The target is salicylate hydroxylase.

Target sequence: MKKMKIAVIGAGIGGLTTAGLLYQTGHDVKVYEKRNNLDQVGSGLGIGSNVLKALKPYKMAYAIEQEGQPLRKMELRSNLNEFLNTLKMDQNDEENITIHRNVLHEILKTHVPYERIHLDHKLKETKQNADSVRLYFENGVEEQFDLVIAADGLNSTLRKQIYPKSTPKYAGYTCFRGVVKESLPIDKHTALEYWGHKGRFGIVPLKDDEIYWFCTMTAKENDLQYKSFEKPHLQAYFNQFPEEVRKILDAQEETGILHHDIYDINPLKSFVSGRVVLLGDAAHATTPNMGQGAGQAIEDAVTLTNLMNEKPIDAALNRYDKLRVKHTKKVILKSRKIGKSGQVSSTLKIKLRNKALKTKSSKSLSKKVKFLQKAKLK

Starting binder: MDWDELFQDPNIRRALRRLIPVAQELLREAKRKYRRYRRKGDRRKARYYKALVNEFQEAIKFLRYLLE

The predicted pose of the binder on its target:
């Protein structure tokens, strides 16, 4: 096994996981983060059983499992509280969890020595030689590496350098999110989504009576109406939604409300260019409708690390590319379909969709979850 | 959060496939009524049925997209 000098660009979930795994396997790893801190915004994440299983050989799953809330069911309702359908998550003795983003990030950070994380290092450009990459940071630092992992997110500098035409694509809807501590009369292992003509509202239980919530509204990009939305506007907007939605918005503090327009990217044909490897949102940013972003980044990291342990670097990168490009393309396209299905506002389209959704379906859904669980990690 | 499996469910897909012919029949009726009232010079009803034609066309496209 050849030890390499590796740069990881970005200290998000994907970057820290990759750095932790590669450091544990004996590589010389440095993480570069453009911000002057590692603070994470308050949100919730779903972590699949397959992701936890993939992390177990590296002793990174236990803390995540301990701080997670088991997720056993997802339930879909109309905005008038009419039951539409359900997805059960426990049919194969496999347990999915939900976890606060900050908690997951802190756990992953413990696997990277503090002195290996370099803040205030915004990447300016790179230059590649046959088997090395020189990084140039906006702060004037430059350094050469054997391998560079681009975990620098939706607006990746490295993706733009490799694929100048790959820019974030607006999904057609905006999103608000938050986390509250509130006891609701809902099952603590069930995530809820309400779909209506005005948009969607999701409720995701976390550990210790915390609740991650989100909503999405069809909107033009950079719509000034929504940029000015505050707590009272959200309360008015969703006042016809079930009582649980209103209680959550009432409990939410203004400073904890996050607003983002939703973007993804078109599927890329390759995540590898010489010794630069795209990972996470830098490679395959998705709309959040499948809740798979963090899990896909962790799968990238484990896949790359496993292959580098077993193969020479060129063979490892080639196999990583074949496995991850194919799988993440499916994730992007399926997430787009869910978003388009949930963001319809036409009365006719809603009636037809809801009529189709109300058919009994629970037994076949367990088979379809397996595509996510069978992602090849070697 | 992972609703993609709903549109892969055979029962839901069958329901979507059954709804398309229903929407197509309504579209054909709306088209016939649009032409009828257009010929009669009833602009109010012609506009109403033209809007229904567009709405059913868009609904059929939407249902087909869910099946892709």
């Amino acid at each position: 096994m050849k030890k390499m000098k590796i740069a990881v660009i970005g200290a998000g979930i994907g970057g820290l996981t990759t750095a932790g795994l590669l450091y544990q396997t004996g590589h010389d790893v440095k993480v570069y983060e453009k911000r002057n801190n590692l603070d994470q915004v308050g949100s919730g994440l779903g972590i699949g059983s397959n992701v936890l299983k993939a992390l177990k050989p590296y002793k990174m799953a236990y803390a995540i499992e301990q701080e997670g809330q088991p997720l056993r069911k997802m339930e879909l309702r109309s905005n008038l509280n009419e039951f539409l359908n359900t997805l059960k998550m426990d049919q194969n003795d496999e347990e999915n969890i939900t976890i606060h983003r900050n908690v997951l990030h802190e756990i992953l950070k413990t696997h990277v020595p503090y002195e290996r994380i370099h803040l205030d290092h915004k990447l300016k450009e790179t230059k590649q030689n046959a088997d090395s990459v020189r990084l140039y940071f906006e702060n004037g630092v430059e350094e050469q590496f054997d391998l560079v992992i681009a975990a620098d997110g939706l607006n990746s500098t490295l993706r733009k350098q490799i694929y100048p035409k790959s820019t974030p694509k607006y999904a057609g809807y905006t999103c608000f999110r938050g986390v509250v501590k509130e006891s609701l009369p809902i099952d603590k292992h069930t995530a809820l989504e309400y779909w209506g003509h005005k948009g969607r509202f999701g409720i995701v239980p976390l550990k210790d009576d915390e609740i991650y919530w989100f909503c999405t509204m069809t909107a033009k990009e950079n719509d000034l109406q929504y940029k000015s939305f505050e707590k009272p506007h959200l309360q008015a907007y969703f006042n016809q939604f079930p009582e649980e939605v209103r209680k959550i918005l009432d409990a939410q503090e203004e400073t904890g409300i996050l607003h983002h327009d939703i973007y993804d990217i078109n599927p890329l044909k390759s995540f590898v260019s010489g010794r630069v490897v795209l990972l996470g949102d830098a490679a395959h940013a998705t709309t959040p409708n499948m809740g798979q972003g963090a899990g896909q980044a962790i799968e990238d990291a484990v896949t790359l690390t496993n292959l580098m342990n077993e193969k020479p670097i060129d063979a490892a990168l080639n196999r990583y590319d074949k496995l991850r490009v194919k799988h993440t393309k499916k994730v992007i396209l399926k997430s787009r379909k869910i978003g388009k299905s949930g963001q319809v506002s036409s009365t006719l389209k809603i009636k037809l969709r809801n009529k189709a959704l109300k058919t009994k379906s629970s037994k076949s859904l367990s088979k379809k979850v397996k595509f996510l669980q069978k992602a090849k990690l070697k | 959060m992972d609703w993609d499996e709903l549109f892969q469910d055979p029962n839901i897909r069958r329901a979507l496939r059954r709804l398309i012919p229903v929407a197509q029949e309504l579209l054909r009726e709306a088209k016939r009524k649009y032409r009828r009232y257009r010929r009669k010079g009833d602009r109010r009803k012609a506009r109403y049925y033209k809007a229904l034609v567009n709405e059913f066309q868009e609904a059929i496209k939407f249902l087909r997209y869910l099946l892709e």

All structures and binding effects here are computed, and only experiments could confirm them.

The first step puts arginine in place of the binder's Glu5, glutamate in place of Asp9, tryptophan in place of Phe56 and lysine in place of Glu58, and the predicted effect on binding is strongly unfavorable. Glu5 lies against target Lys368 and Val369, Asp9 hydrogen-bonds to target Ser364, and Phe56 rests on target Leu348. The variant has no reliable placement. Adding positive charge near target lysines may contribute.

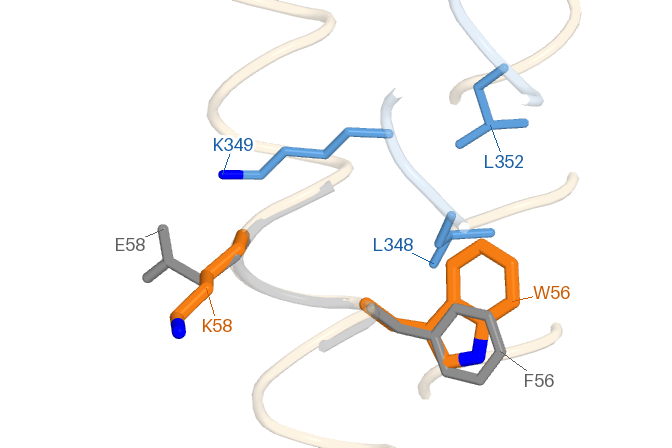
Trp56 and Lys58 overlaid on the earlier pose near target Leu348, Lys349 and Leu352, with old side chains gray, new ones orange and target residues blue. Only one of the repeated predictions is pictured each time, with dashes for its possible hydrogen bonds; the discussion ignores those that don't recur across predictions.

Judged against the starting design, a binder with tyrosine in place of Phe7 and asparagine in place of Leu66 has a much looser predicted hold. Both original residues touch target Ser341, with Phe7 also reaching target Leu357 and Leu66's backbone bonding to target Lys337. No dependable pose emerges, and the mutations' effects cannot be separated.

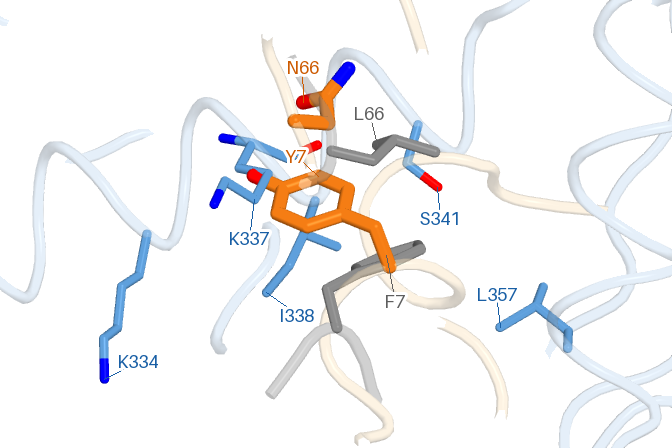
Tyr7 and Asn66 overlaid on the earlier pose near target Lys337, Ile338, Ser341 and Leu357.

With serine in place of Asp9, valine in place of Glu58 and alanine in place of Glu68, the binder is expected to bind far worse. Its position becomes uncertain. Removing these acids may weaken attraction to a lysine-rich surface, although Glu68's bond to target Lys337 uses only its backbone.

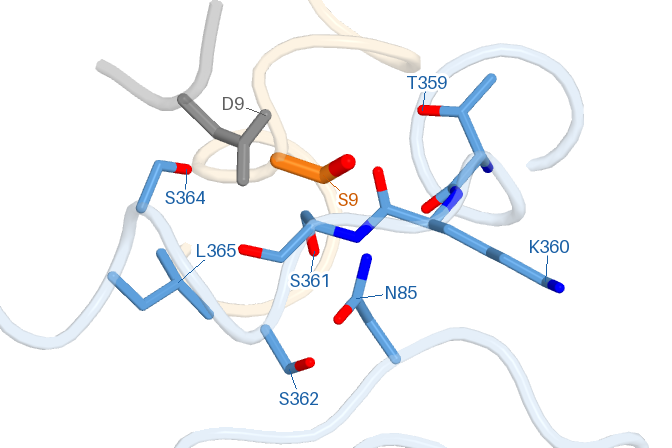
Ser9 overlaid on the earlier pose near target Lys360, Ser361 and Ser364.

Isoleucine in place of Val22 gets a neutral prediction. Neither side chain at this first-helix position makes lasting contact with the target, which probably explains the indifference. The starting sequence remains the working design.

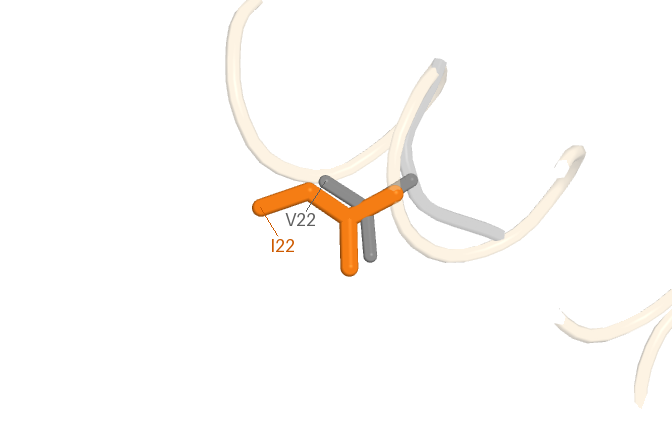
Isoleucine in place of Val22, with no target residue close enough to draw.

Serine in place of Asp4 gives a firmer predicted hold. In the binder's N-terminal loop, Asp4 touches target Ile338 and forms a salt bridge with target Lys334. The smaller serine still touches that lysine, while the binder's Glu5 takes over the bridge. Perhaps the loop fits better without adjacent acids competing for it. Ser4 joins the working design.

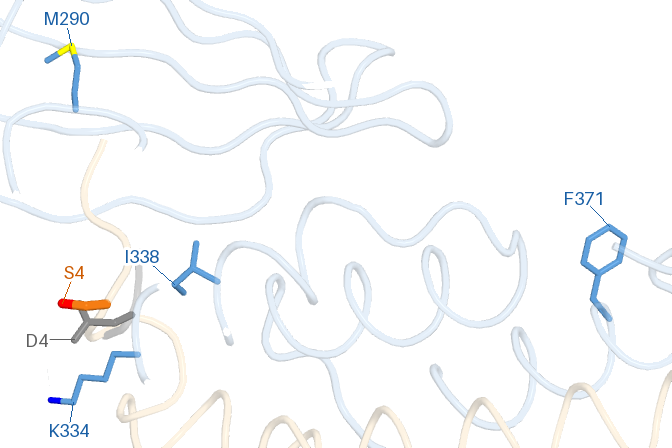
Serine in place of Asp4 near target Met290, Lys334, Ile338 and Phe371.

Put arginine in place of Glu5 and leucine in place of Glu55, and predicted binding is far worse. Glu55 only grazes target Ser346 and Leu348, but Glu5 now pairs with target Lys334. Charge reversal there is a plausible reason that no convincing pose is found, though it is not tested alone.

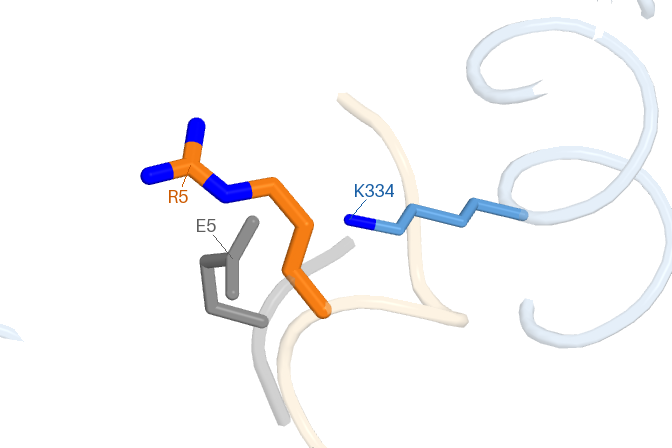
Arg5 overlaid on the earlier pose near target Lys334.

For tyrosine in place of Leu6, the computed verdict is strongly unfavorable. Leucine nestles against target Asn85, Ile338 and Leu357. Tyrosine hydrogen-bonds to the backbone of target Thr86 and Leu87 but leaves Ile338, while the binder's Phe7 loses target Lys337. The bulkier ring may unsettle the loop's packing by more than its hydrogen bonds repay.

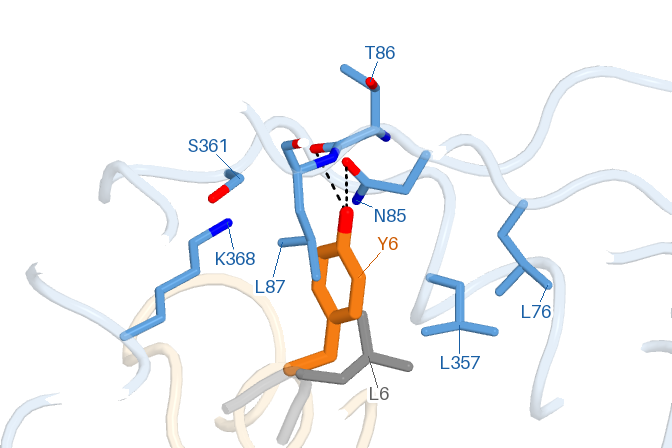
Tyrosine in place of Leu6 near target Asn85, Thr86, Leu87 and Leu357.

Compared with the working design, a variant with aspartate in place of Gln8, valine in place of Ile12 and tyrosine in place of Phe56 is predicted to hold more firmly. Gln8 has no stable partner, whereas Asp8 forms a salt bridge with target Lys334. Val12 and Tyr56 preserve contacts with target Leu357 and Leu348, respectively. The bridge is an appealing explanation, but the gain belongs to the set, and all three are kept.

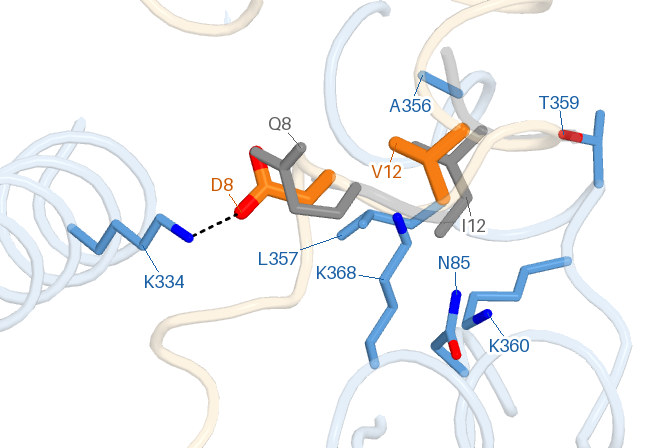
Asp8 and Val12 near target Lys334, Ala356 and Leu357.

If the binder takes aspartate in place of both Glu5 and Asn11, alanine in place of Leu19 and isoleucine in place of Leu66, it is expected to bind much worse. The shorter Asp5 loses target Lys334 and Phe371, though it bonds to the backbone of target Val369. Ala19 gives up most of leucine's packing against target Leu352, Lys355 and Ala356. Ile66 shifts to target Ser341 and loses the backbone bond to target Lys337, while position 11 stays peripheral. Any of these losses could matter.

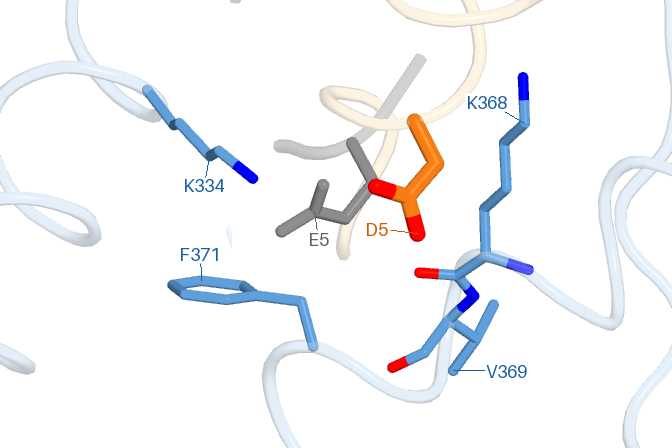
Aspartate in place of Glu5 near target Lys334, Lys368, Val369 and Phe371.

Tyrosine in place of Asn11, valine in place of Glu55 and leucine in place of Ala59 together earn a very unfavorable prediction. Asn11 and Glu55 only skim the target, while Ala59 sits against target Leu348. Leucine might crowd that spot, but without a trustworthy pose this remains a guess.

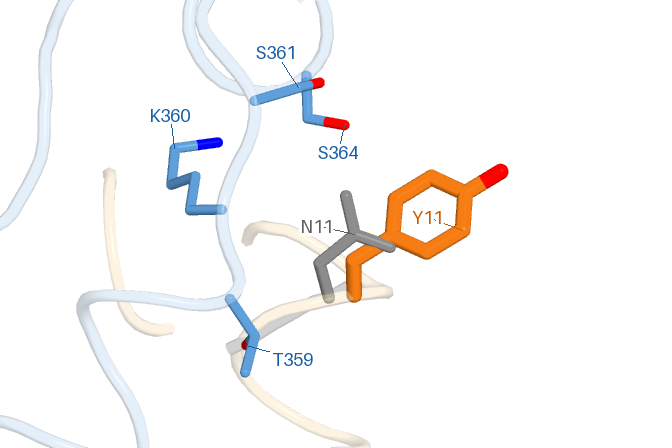
Tyr11 overlaid on the earlier pose near target Thr359, Lys360 and Ser361.

The modelled grip is far looser with glutamate in place of Asp9, phenylalanine in place of Leu16, and tyrosine in place of both Phe62 and Leu63. Asp9 currently pairs with target Lys360. Leu16 meets target Ala356, Leu63 meets target Leu352, and Phe62 lies among target Ser341, Val344, Lys349 and Arg353. Every replacement is larger, so crowding could explain why the variant cannot be placed reliably.

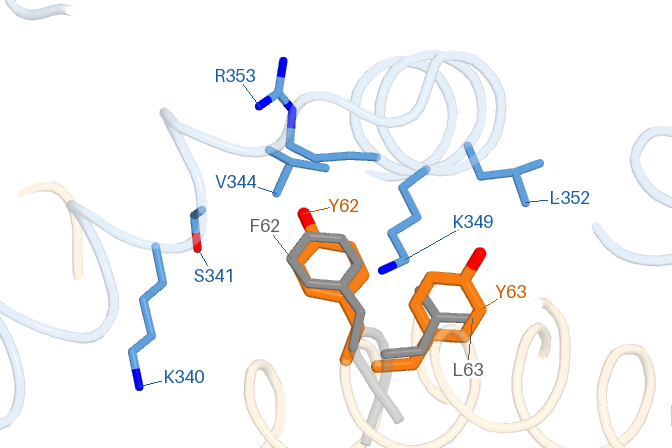
Tyr62 and Tyr63 near target Ser341, Val344, Lys349, Leu352 and Arg353.

With serine in place of Asp2, methionine in place of both Asp9 and Glu68, and glutamine in place of Arg18, the binder is predicted to bind better. Ser2 hydrogen-bonds to target Gln292, which aspartate merely touches. Met9 trades the bridge to target Lys360 for packing against target Asn85 and Leu87. Met68 retains its backbone bond to target Lys337, and position 18 stays off the interface. All four are carried forward. The gain comes despite fewer acids and the loss of Glu5's salt bridge, suggesting that local fit matters more than overall charge.

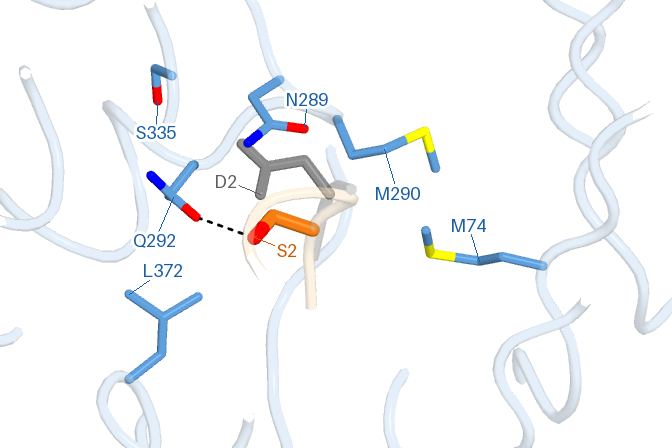
Serine in place of Asp2 near target Asn289, Met290 and Gln292.

Isoleucine in place of Ala15 is computed to be unfavorable. Alanine fits against target Ala356 and Thr359. Isoleucine keeps Ala356 and swaps Thr359 for target Lys355, while the binder's Leu19 loses Ala356. The branched side chain may disturb the close approach of the two helices.

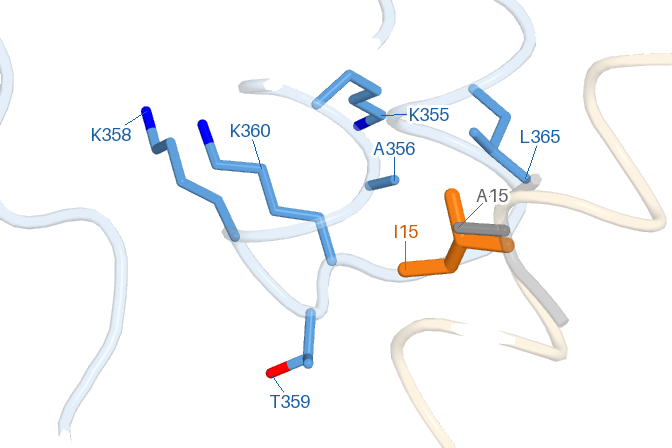
Isoleucine in place of Ala15 near target Lys355, Ala356 and Thr359.

Against the working design, the predicted hold is much looser with aspartate in place of Glu5, tyrosine in place of Phe7, phenylalanine in place of Glu58 and glutamate in place of Phe62. Positions 5 and 58 have little contact beforehand, whereas both original phenylalanines are well packed. No credible pose results. Replacing Phe62's ring with a charge is a reasonable suspect, though unproven.

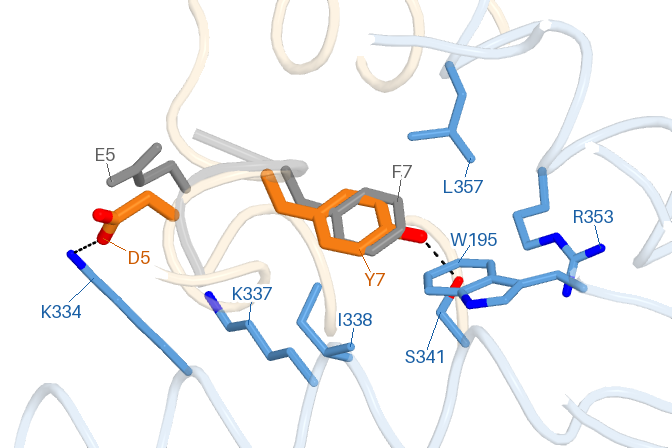
Tyr7 and Asp5 near target Lys334, Lys337, Ile338, Ser341 and Leu357.

Given tyrosine in place of Phe7 and valine in place of Ala23, the binder is expected to bind better. Tyr7 keeps the ring's contacts with target Lys337, Ile338, Ser341 and Leu357 and adds a hydrogen bond to Ser341. Val23 reaches target Leu352, which alanine does not, and Glu5 regains its bridge to target Lys334. Both mutations are kept and share the credit. Tyr7's earlier poor showings may therefore reflect the mutations accompanying it or the different background.

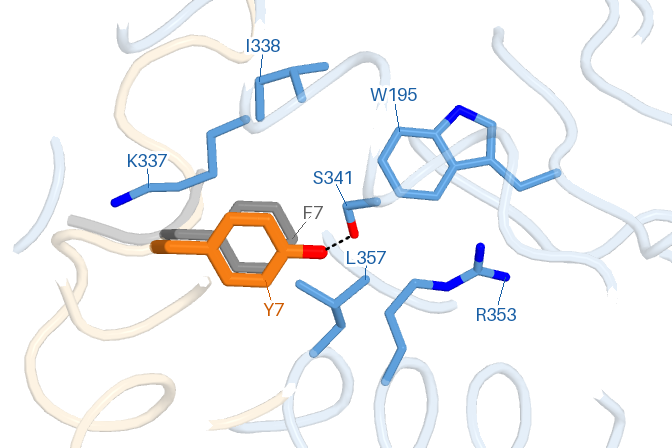
Tyrosine in place of Phe7 near target Lys337, Ile338, Ser341 and Leu357.

Leucine in place of Pro10 draws a strongly unfavorable prediction. Proline only brushes target Ser364 and Lys368, so its contacts do not explain why the variant lacks a reliable pose. Its rigid backbone may help start the first helix and orient the preceding loop.

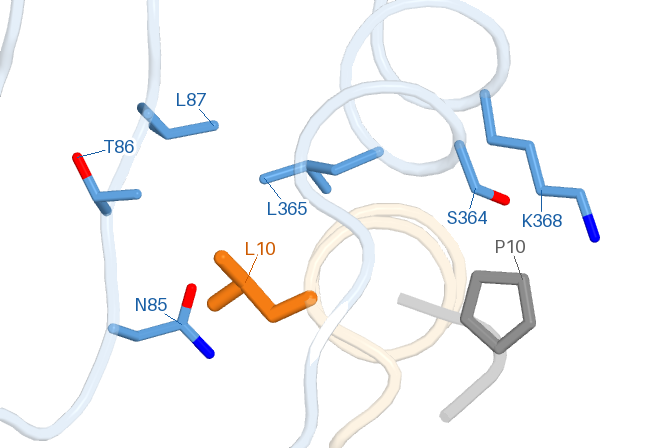
Leu10 overlaid on the earlier pose near target Ser364, Leu365 and Lys368.

The best design carries Ser2, Ser4, Tyr7, Asp8, Met9, Val12, Gln18, Val23, Tyr56 and Met68. It has a confidently modelled interface and is predicted to bind far better than the start.

Final binder: MSWSELYDMPNVRRALRQLIPVVQELLREAKRKYRRYRRKGDRRKARYYKALVNEYQEAIKFLRYLLM

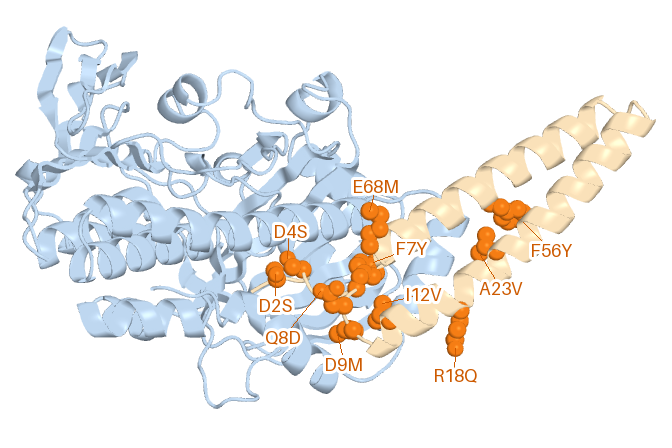
The final complex, with the target pale blue, the binder pale orange and side chains that differ from the start as orange spheres.

The predictions favor a closely fitted N-terminal loop. Small polar residues at binder positions 2 and 4 hydrogen-bond to target Asn289 and Gln292, while Trp3 lies against target Met74, Leu76 and Ile338 and bonds to Glu193. Leucine at 6, an aromatic ring at 7 and methionine at 9 supply further packing, with Tyr7 also bonding to target Ser341. Acids at 5 and 8 pair with target Lys334, and proline is preferred at 10.

Along the helices, the favored design keeps alanine at 15 and 59, aliphatic side chains at 12, 16, 19, 23 and 63, and rings at 56 and 62. Together they cover the target from Ser341 to Leu357, while the backbone of binder residues 66 and 68 bonds to target Lys337.

The clearest things to avoid, each predicted to hurt on its own, are tyrosine at 6, isoleucine at 15 and leucine at 10. Changing Glu5, Phe62 or Leu66, or shrinking Leu19, also looks risky, but that evidence comes only from combined mutations.